Researcher: The target is a TonB C-terminal domain-containing protein from Bacteroidales, possibly just one domain of it: MKRTLVTLLLLIATVALYAADKPSFPGGDQALNKYLAENLHYPKQAQDNGIEGNVPIQFIVKADGTISSIKVTRMIDPDLEAEAIRLVREMPKWIPADNNGAPVDATANVVISFRLPE

The starting design is a 70-residue minibinder: PPRFSEAQLKDLDRLYRQFGRENRGKGLLFKEYMARLNEYLAEKDPEVAAIAAHYSPDELHQIIVDYGQQ

Computed backbone of the complex, before any changes:
């Protein structure tokens, strides 16, 4: 019984360690969603034409937390894409991926949603 | 590689936006989108297209975005 519990705790700890090897926004997904909600400027041309969509952004979070190599992976609308790139450029430093206690460069993916109020 | 003049960047930005409106909502992958953009540029402004051909898709897109965010 005690050995089974210790084995389970070791497995849980191992899974938690591997789950921490991805870059993340400071404060996690909730903070990321708040950042996007508070800082998104709906482009006027897109707003006037009723243009909505999801803009997938890929970028590198470097070992020091800085963002580089920002790239739109699917092209929807040039005004939405420009605003999505601005939003990523203006983010605070991210928490870098971790490989056995050492920060490493890694890819992050964010989908930025543009929706007009009804 | 040859550089765009300010006037050529303005024309490139205008054509990029026109192309974007014509392809709005298609969700093309980046590389395919940029390949079609280069064909569009060659049709509309061969001089701009000749300069654009010296850049990779990533480089050309970065030039366009940087100009538009000034």

Where does it sit?

Modeller: Along the target's loop from S69 to D77 and the helix that follows, through R89, with Q45 and I51 nearby. All structures and binding effects here are predictions, not measurements.

Researcher: Each design builds on the best so far, the incumbent. Binder Y33 rests on target M75, and H61 grazes target M75 and I85. Would Y33→I + H61→G help or hurt the interaction?

Modeller: Hurt badly, by prediction. No reliable binding pose emerges, and the two edits' effects can't be separated.

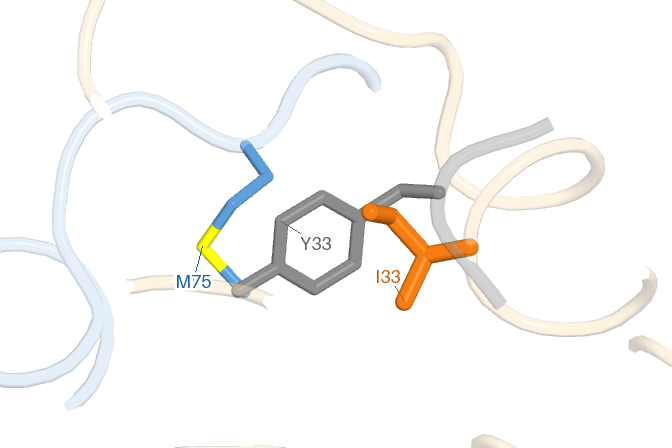
Y33→I beside target M75, with the old side chain gray, the new one orange and target residues blue. These views use one predicted model apiece and draw its polar contacts as dashes; some don't hold up in repeat predictions, and the text doesn't count them.

Researcher: Binder G20 just reaches target P78, and L29 lies against target R74. Would G20→L + L29→Q hurt how the binder sticks?

Modeller: Yes, it's predicted to hurt greatly. L20 presses on target M75 and P78, Q29 only brushes T73 and R74, and binder G25 and G27 lose backbone hydrogen bonds to target I76 and M75. Bulk at position 20 may displace the binder's loop, though either edit could be responsible.

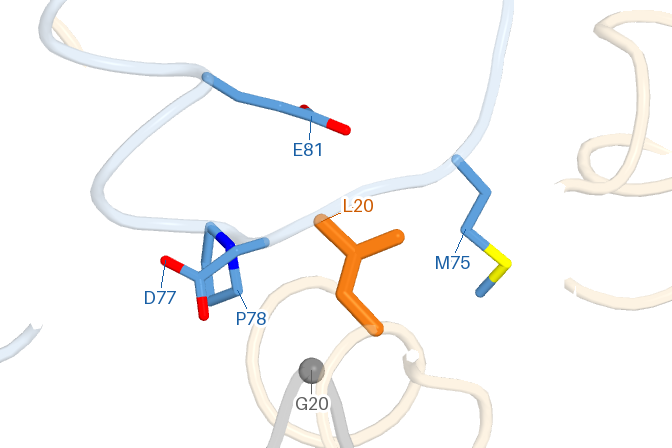
G20→L with target M75, D77, P78 and E81.

Researcher: Binder Y16 contacts target P78, while R24 lies on target I51 and forms a salt bridge with D77. Should I prioritize Y16→F + R24→A?

Modeller: No, predicted binding falls. F16 keeps the P78 contact, but A24 merely grazes target I76. Losing arginine's reach and charge is the likelier cause.

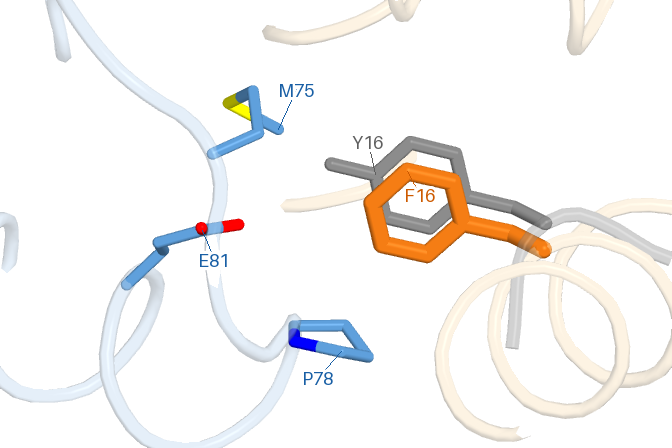
Y16→F with target M75, P78 and E81.

Researcher: Back to Y33, in the binder's second helix against target M75. What is your verdict on Y33→A: help, hindrance or neither?

Modeller: A predicted help, making this the incumbent. A33 still touches M75, now joined by binder Y16 and F19, and Y16 hydrogen-bonds to target E81. Binder F30 leaves M75, and the G25 and G27 bonds to target I76 and M75 lapse. Removing the ring perhaps lets the binder resettle around the methionine.

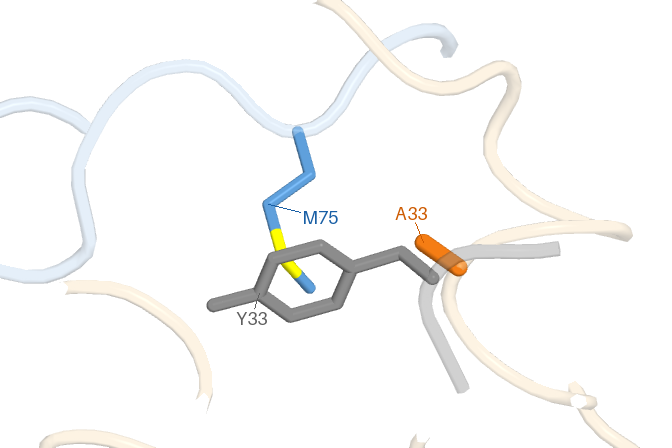
Y33→A beside target M75.

Researcher: R21, in the binder's first helix, hydrogen-bonds to target Q45, touches P78 and pairs with D79. Does R21→L weaken or strengthen binding?

Modeller: It sharply weakens predicted binding. There is no dependable pose, so contacts can't tell us why. A greasy side chain may be ill suited to this polar neighbourhood.

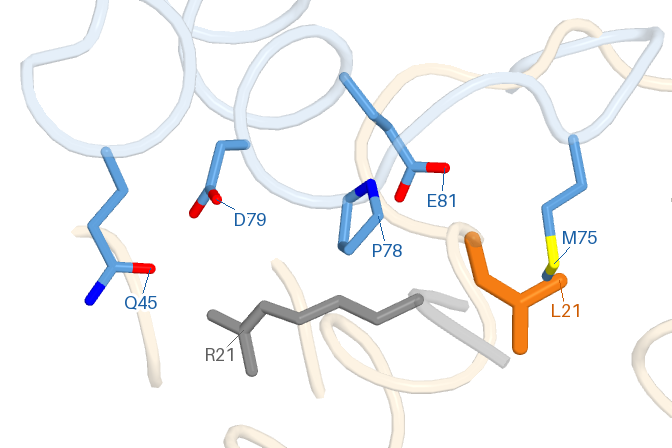
R21→L, laid onto the earlier design's pose, with target Q45, P78 and D79.

Researcher: Binder F19 leans on target M75, and H61, in the fourth helix, hydrogen-bonds to target E81. Does F19→E + H61→Y give the target a stronger partner?

Modeller: Yes, a stronger one in the predictions, and both edits carry forward. Y61 lies against target K71 and M75 and hydrogen-bonds to V72's backbone, while E19 makes no lasting contact. Binder G25 and G27 regain their backbone bonds, and R24 pairs with target D79. The larger ring's reach plausibly helps, though neither edit is isolated.

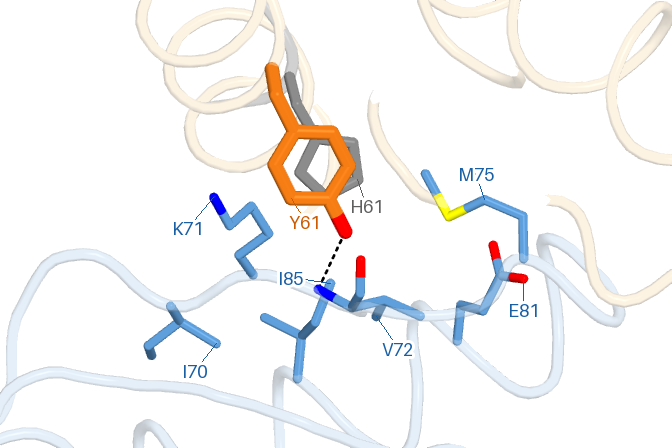
H61→Y with target K71, V72, M75 and E81.

Researcher: Binder R17 and D58 form salt bridges with target D79 and K71, respectively. Would R17→F + D58→A help or hurt?

Modeller: It's expected to hurt severely. F17 meets target P78 and A82, but A58 has no stable partner, and binder F30 loses its contact with target K71 and its backbone bond to T73. The new packing apparently can't replace what is lost.

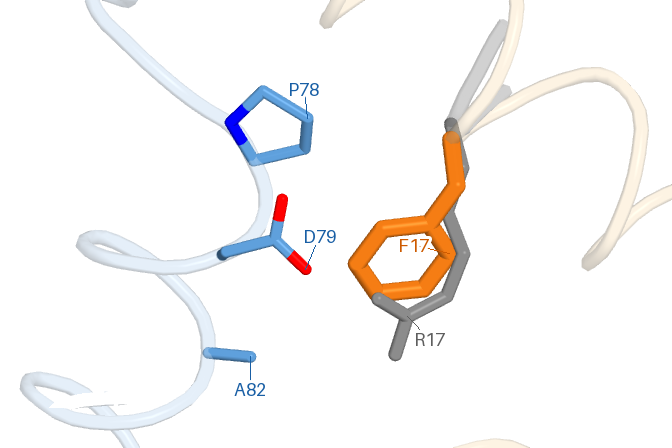
R17→F with target P78, D79 and A82.

Researcher: G27, in the binder's loop, hydrogen-bonds through its backbone to target R74 and M75. Would G27→E hurt binding?

Modeller: Yes, the predicted loss is large, and no trustworthy pose remains. Glycine allows backbone angles and close approaches that other residues resist, which this loop may need.

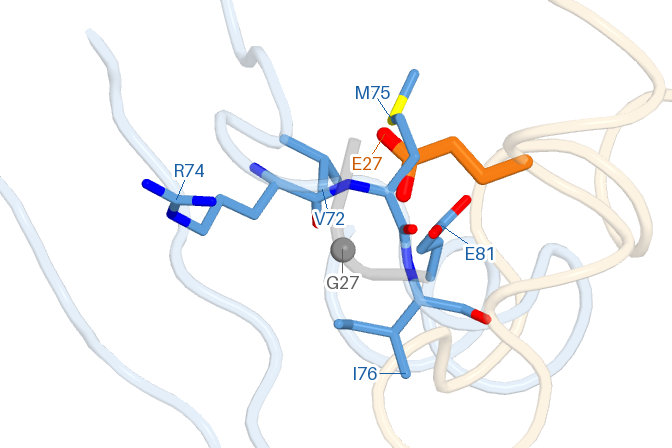
G27→E, laid onto the earlier design's pose, with target R74, M75 and I76.

Researcher: In the same loop, L29 rests against target R74. Should I prioritize L29→E?

Modeller: Yes, predicted binding rises, and this becomes the incumbent. E29 keeps that contact and adds a salt bridge to R74, while binder R24 settles against target D77. The bridge may contribute, but so may simply removing leucine from a polar spot.

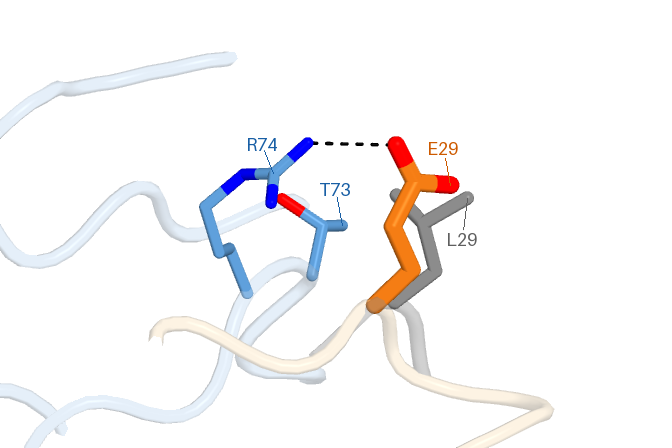
L29→E with target T73 and R74.

Researcher: Binder R21 now touches target Q45 and P78 and pairs with D79, and binder V65 sits on target I85. Your verdict on R21→E + V65→I?

Modeller: A help, as modelled, so both edits stay. I65 reaches target I70 as well as I85. E21 keeps the P78 contact but puts like charge near D79, which also loses its bridge to binder R24. Fuller hydrophobic packing may outweigh that repulsion, but neither edit can be credited alone.

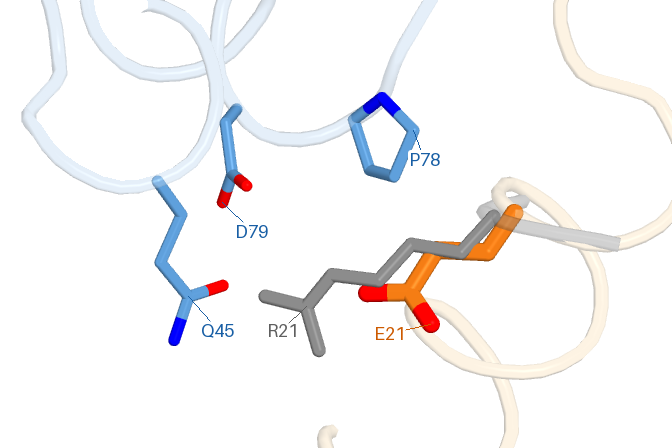
R21→E with target Q45, P78 and D79.

Researcher: Binder Y61 contacts target K71 and M75 and bonds to V72's backbone. Does Y61→L weaken or strengthen binding?

Modeller: It greatly weakens computed binding. L61 hardly reaches target V72 and M75, binder Q62 loses its hold on target S69 and I70, and I65 leaves I70. Leucine lacks tyrosine's length and hydroxyl, which probably help seat this helix.

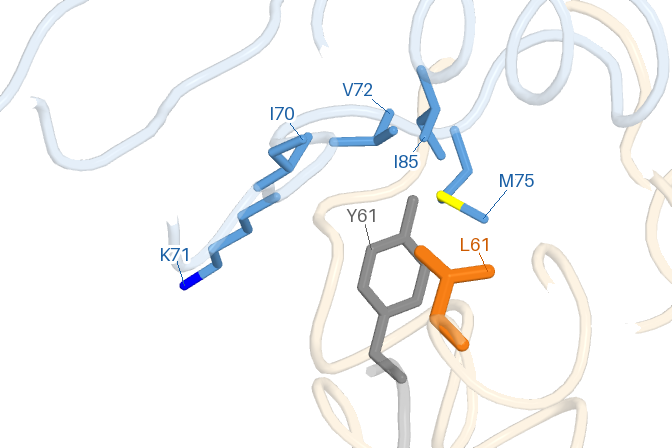
Y61→L with target I70, K71, V72 and M75.

Researcher: Binder D58 pairs with target K71. Does D58→I make a stronger partner than the incumbent?

Modeller: No, a far weaker one is predicted. I58 touches K71 but can't form the salt bridge. Binder Y61 loses its bond to target V72, while F30 and I65 come off target M75 and I70. The charge pair seems to position its neighbours too.

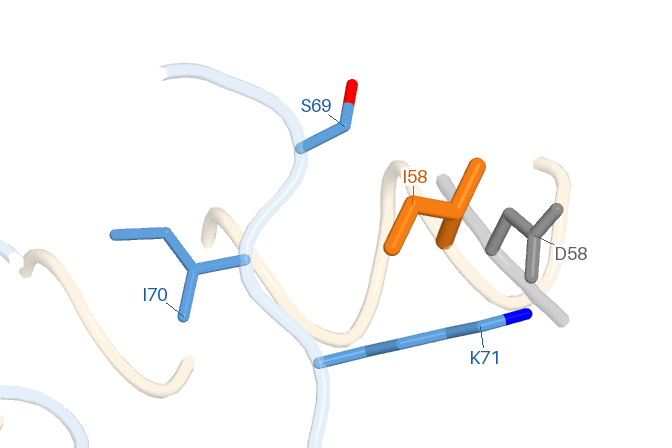
D58→I with target S69, I70 and K71.

Researcher: Binder E29 bridges to target R74, and A33 touches target M75. Would E29→P + A33→M help or hurt?

Modeller: Neither, really, by prediction, so the incumbent stays. P29 only skims target T73 and R74, and M33 lies on M75. Binder F30 and Y61 leave M75, while Y16 gains contacts with it and target E81. These changes may offset one another.

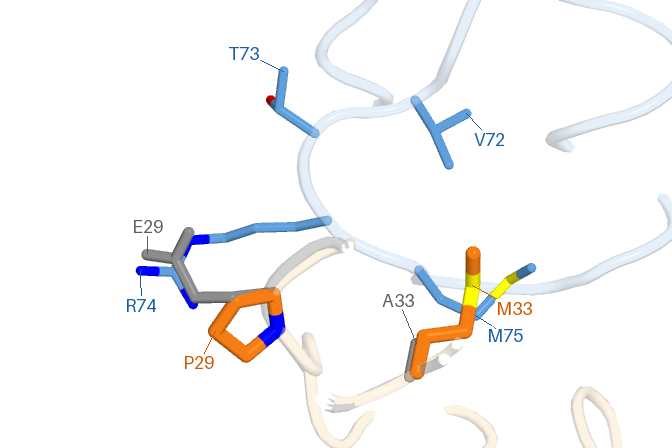
E29→P + A33→M with target V72, T73, R74 and M75.

Researcher: Near the binder's end, Q69 hydrogen-bonds to the backbone of target A82 and lies along I85, R86 and R89. Would Q69→L hurt how it sticks?

Modeller: Yes, it's predicted to hurt. L69 retains the I85 and R89 contacts but loses R86 and the hydrogen bond, suggesting that the amide matters against this helix.

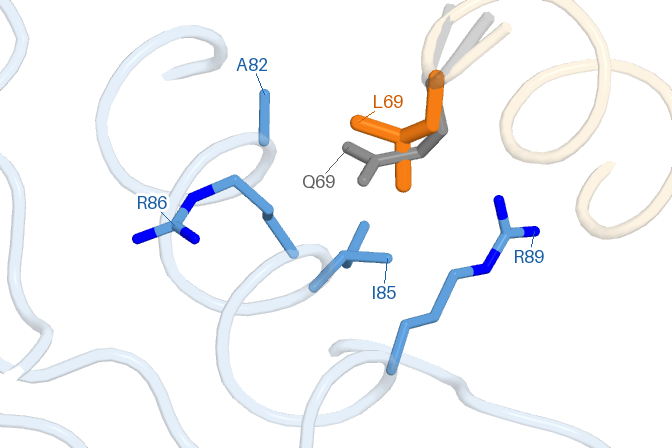
Q69→L with target A82, I85, R86 and R89.

Researcher: In the incumbent, Y16 only brushes target M75 and E81. Should I prioritize Y16→M?

Modeller: No particular reason to; predicted binding is about the same, and the incumbent stands. M16 has no persistent target contact, and there was probably little to lose.

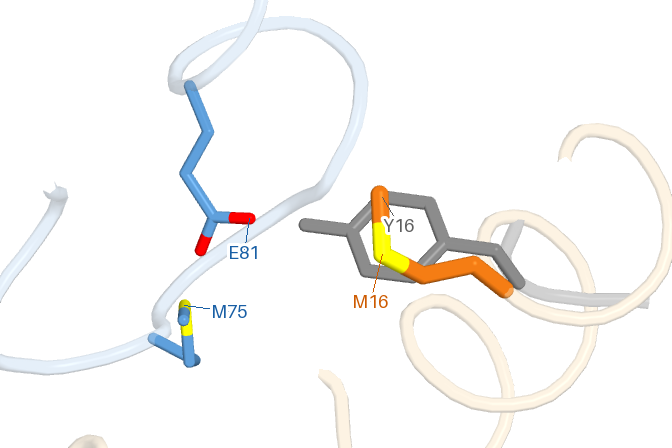
Y16→M with target M75 and E81.

Researcher: Binder F30 nestles against target K71, T73 and M75, with a backbone bond to T73. Is F30→D a help, a hindrance or neither?

Modeller: A major predicted hindrance. D30 keeps the K71 and T73 contacts and even adds a salt bridge to K71. But it leaves M75, as does binder A33, and G27's bond to M75 goes too. A charge pair seems a poor substitute for covering the methionine.

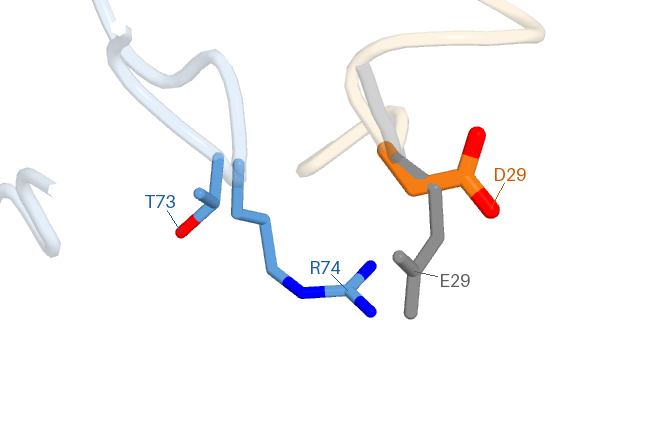
E29→D with target T73 and R74.

Researcher: Binder E29 lies against target R74 and forms a salt bridge with it. Does E29→D weaken or strengthen binding?

Modeller: Neither; predicted binding is steady, and the incumbent keeps E29. The shorter D29 scarcely touches target T73 and R74, so that bridge appears dispensable. Aspartate is thus tolerated here, unlike in F30→D next door.

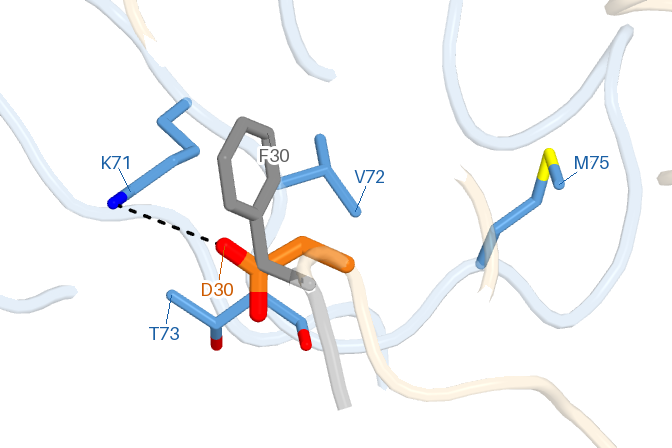
F30→D with target K71, V72, T73 and M75.

Researcher: Binder G20 grazes target P78, and G25 shares a backbone hydrogen bond with target I76. Does G20→R + G25→A give a stronger partner?

Modeller: No, a much weaker one, as modelled. R20 contacts target M75 and P78 and pairs with E81, but A25 loses the I76 bond. Binder E21 leaves P78, and R24 stops packing against target I51 and D77. Crowding at either former glycine could explain it.

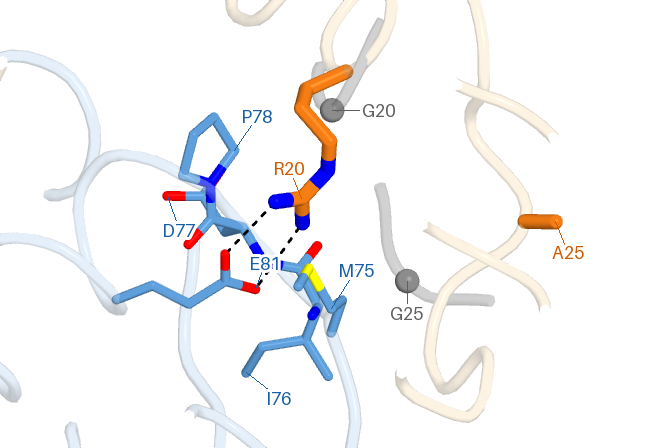
G20→R + G25→A with target M75, I76, D77, P78 and E81.

Researcher: Binder Y61 still spans target K71 and M75 and bonds to V72. Would Y61→K help or hurt?

Modeller: It's predicted to hurt greatly. The pose shifts, K61 makes only glancing contact with target V72, E81 and I85, and binder E21 and R24 come off target P78 and I51. A flexible, charged chain presumably can't stand in for the ring.

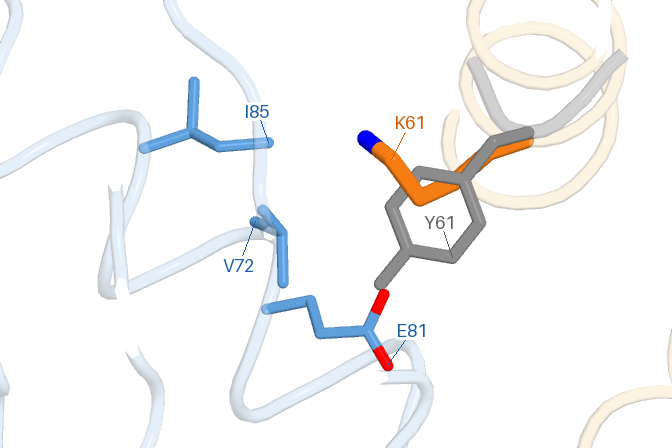
Y61→K, with the old binder laid onto the new pose, beside target V72, E81 and I85.

Researcher: Which design is best overall?

Modeller: The one carrying F19→E + R21→E + L29→E + Y33→A + H61→Y + V65→I. It is predicted to bind far better than the start, with a confidently modelled interface. Its sequence is: PPRFSEAQLKDLDRLYRQEGEENRGKGLEFKEAMARLNEYLAEKDPEVAAIAAHYSPDELYQIIIDYGQQ

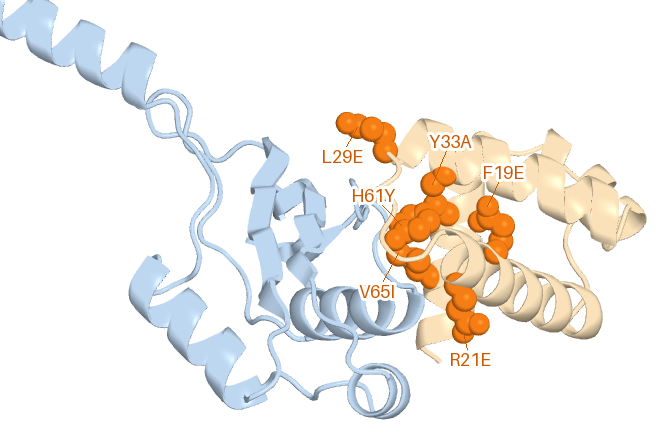
The final complex, with the target pale blue, the binder pale orange and side chains that differ from the start as orange spheres.

Researcher: What does this target want from a binder?

Modeller: The predictions favor backbone hydrogen bonds along the target's loop, from binder G25, G27, L28 and F30, and nonpolar cover for target M75. That cover comes from aromatic F30 and Y61, whose tyrosine also bonds to target V72, with alanine preferred over tyrosine at 33.

Around that centre, they favor an acid at binder 58 for target K71, glutamine at 69 for the target's helix, and probably arginine at 24 for target D77 and isoleucine at 65 for target I70 and I85. Binder positions 16 and 29 are more forgiving, although glutamate beats leucine at 29.

They argue against replacing binder G27, putting leucine at 21, removing the rings at 30 or 61, or swapping the polar groups at 58 and 69 for hydrophobic ones. Enlarging G20 or G25 also looks risky, though that evidence comes only from paired edits.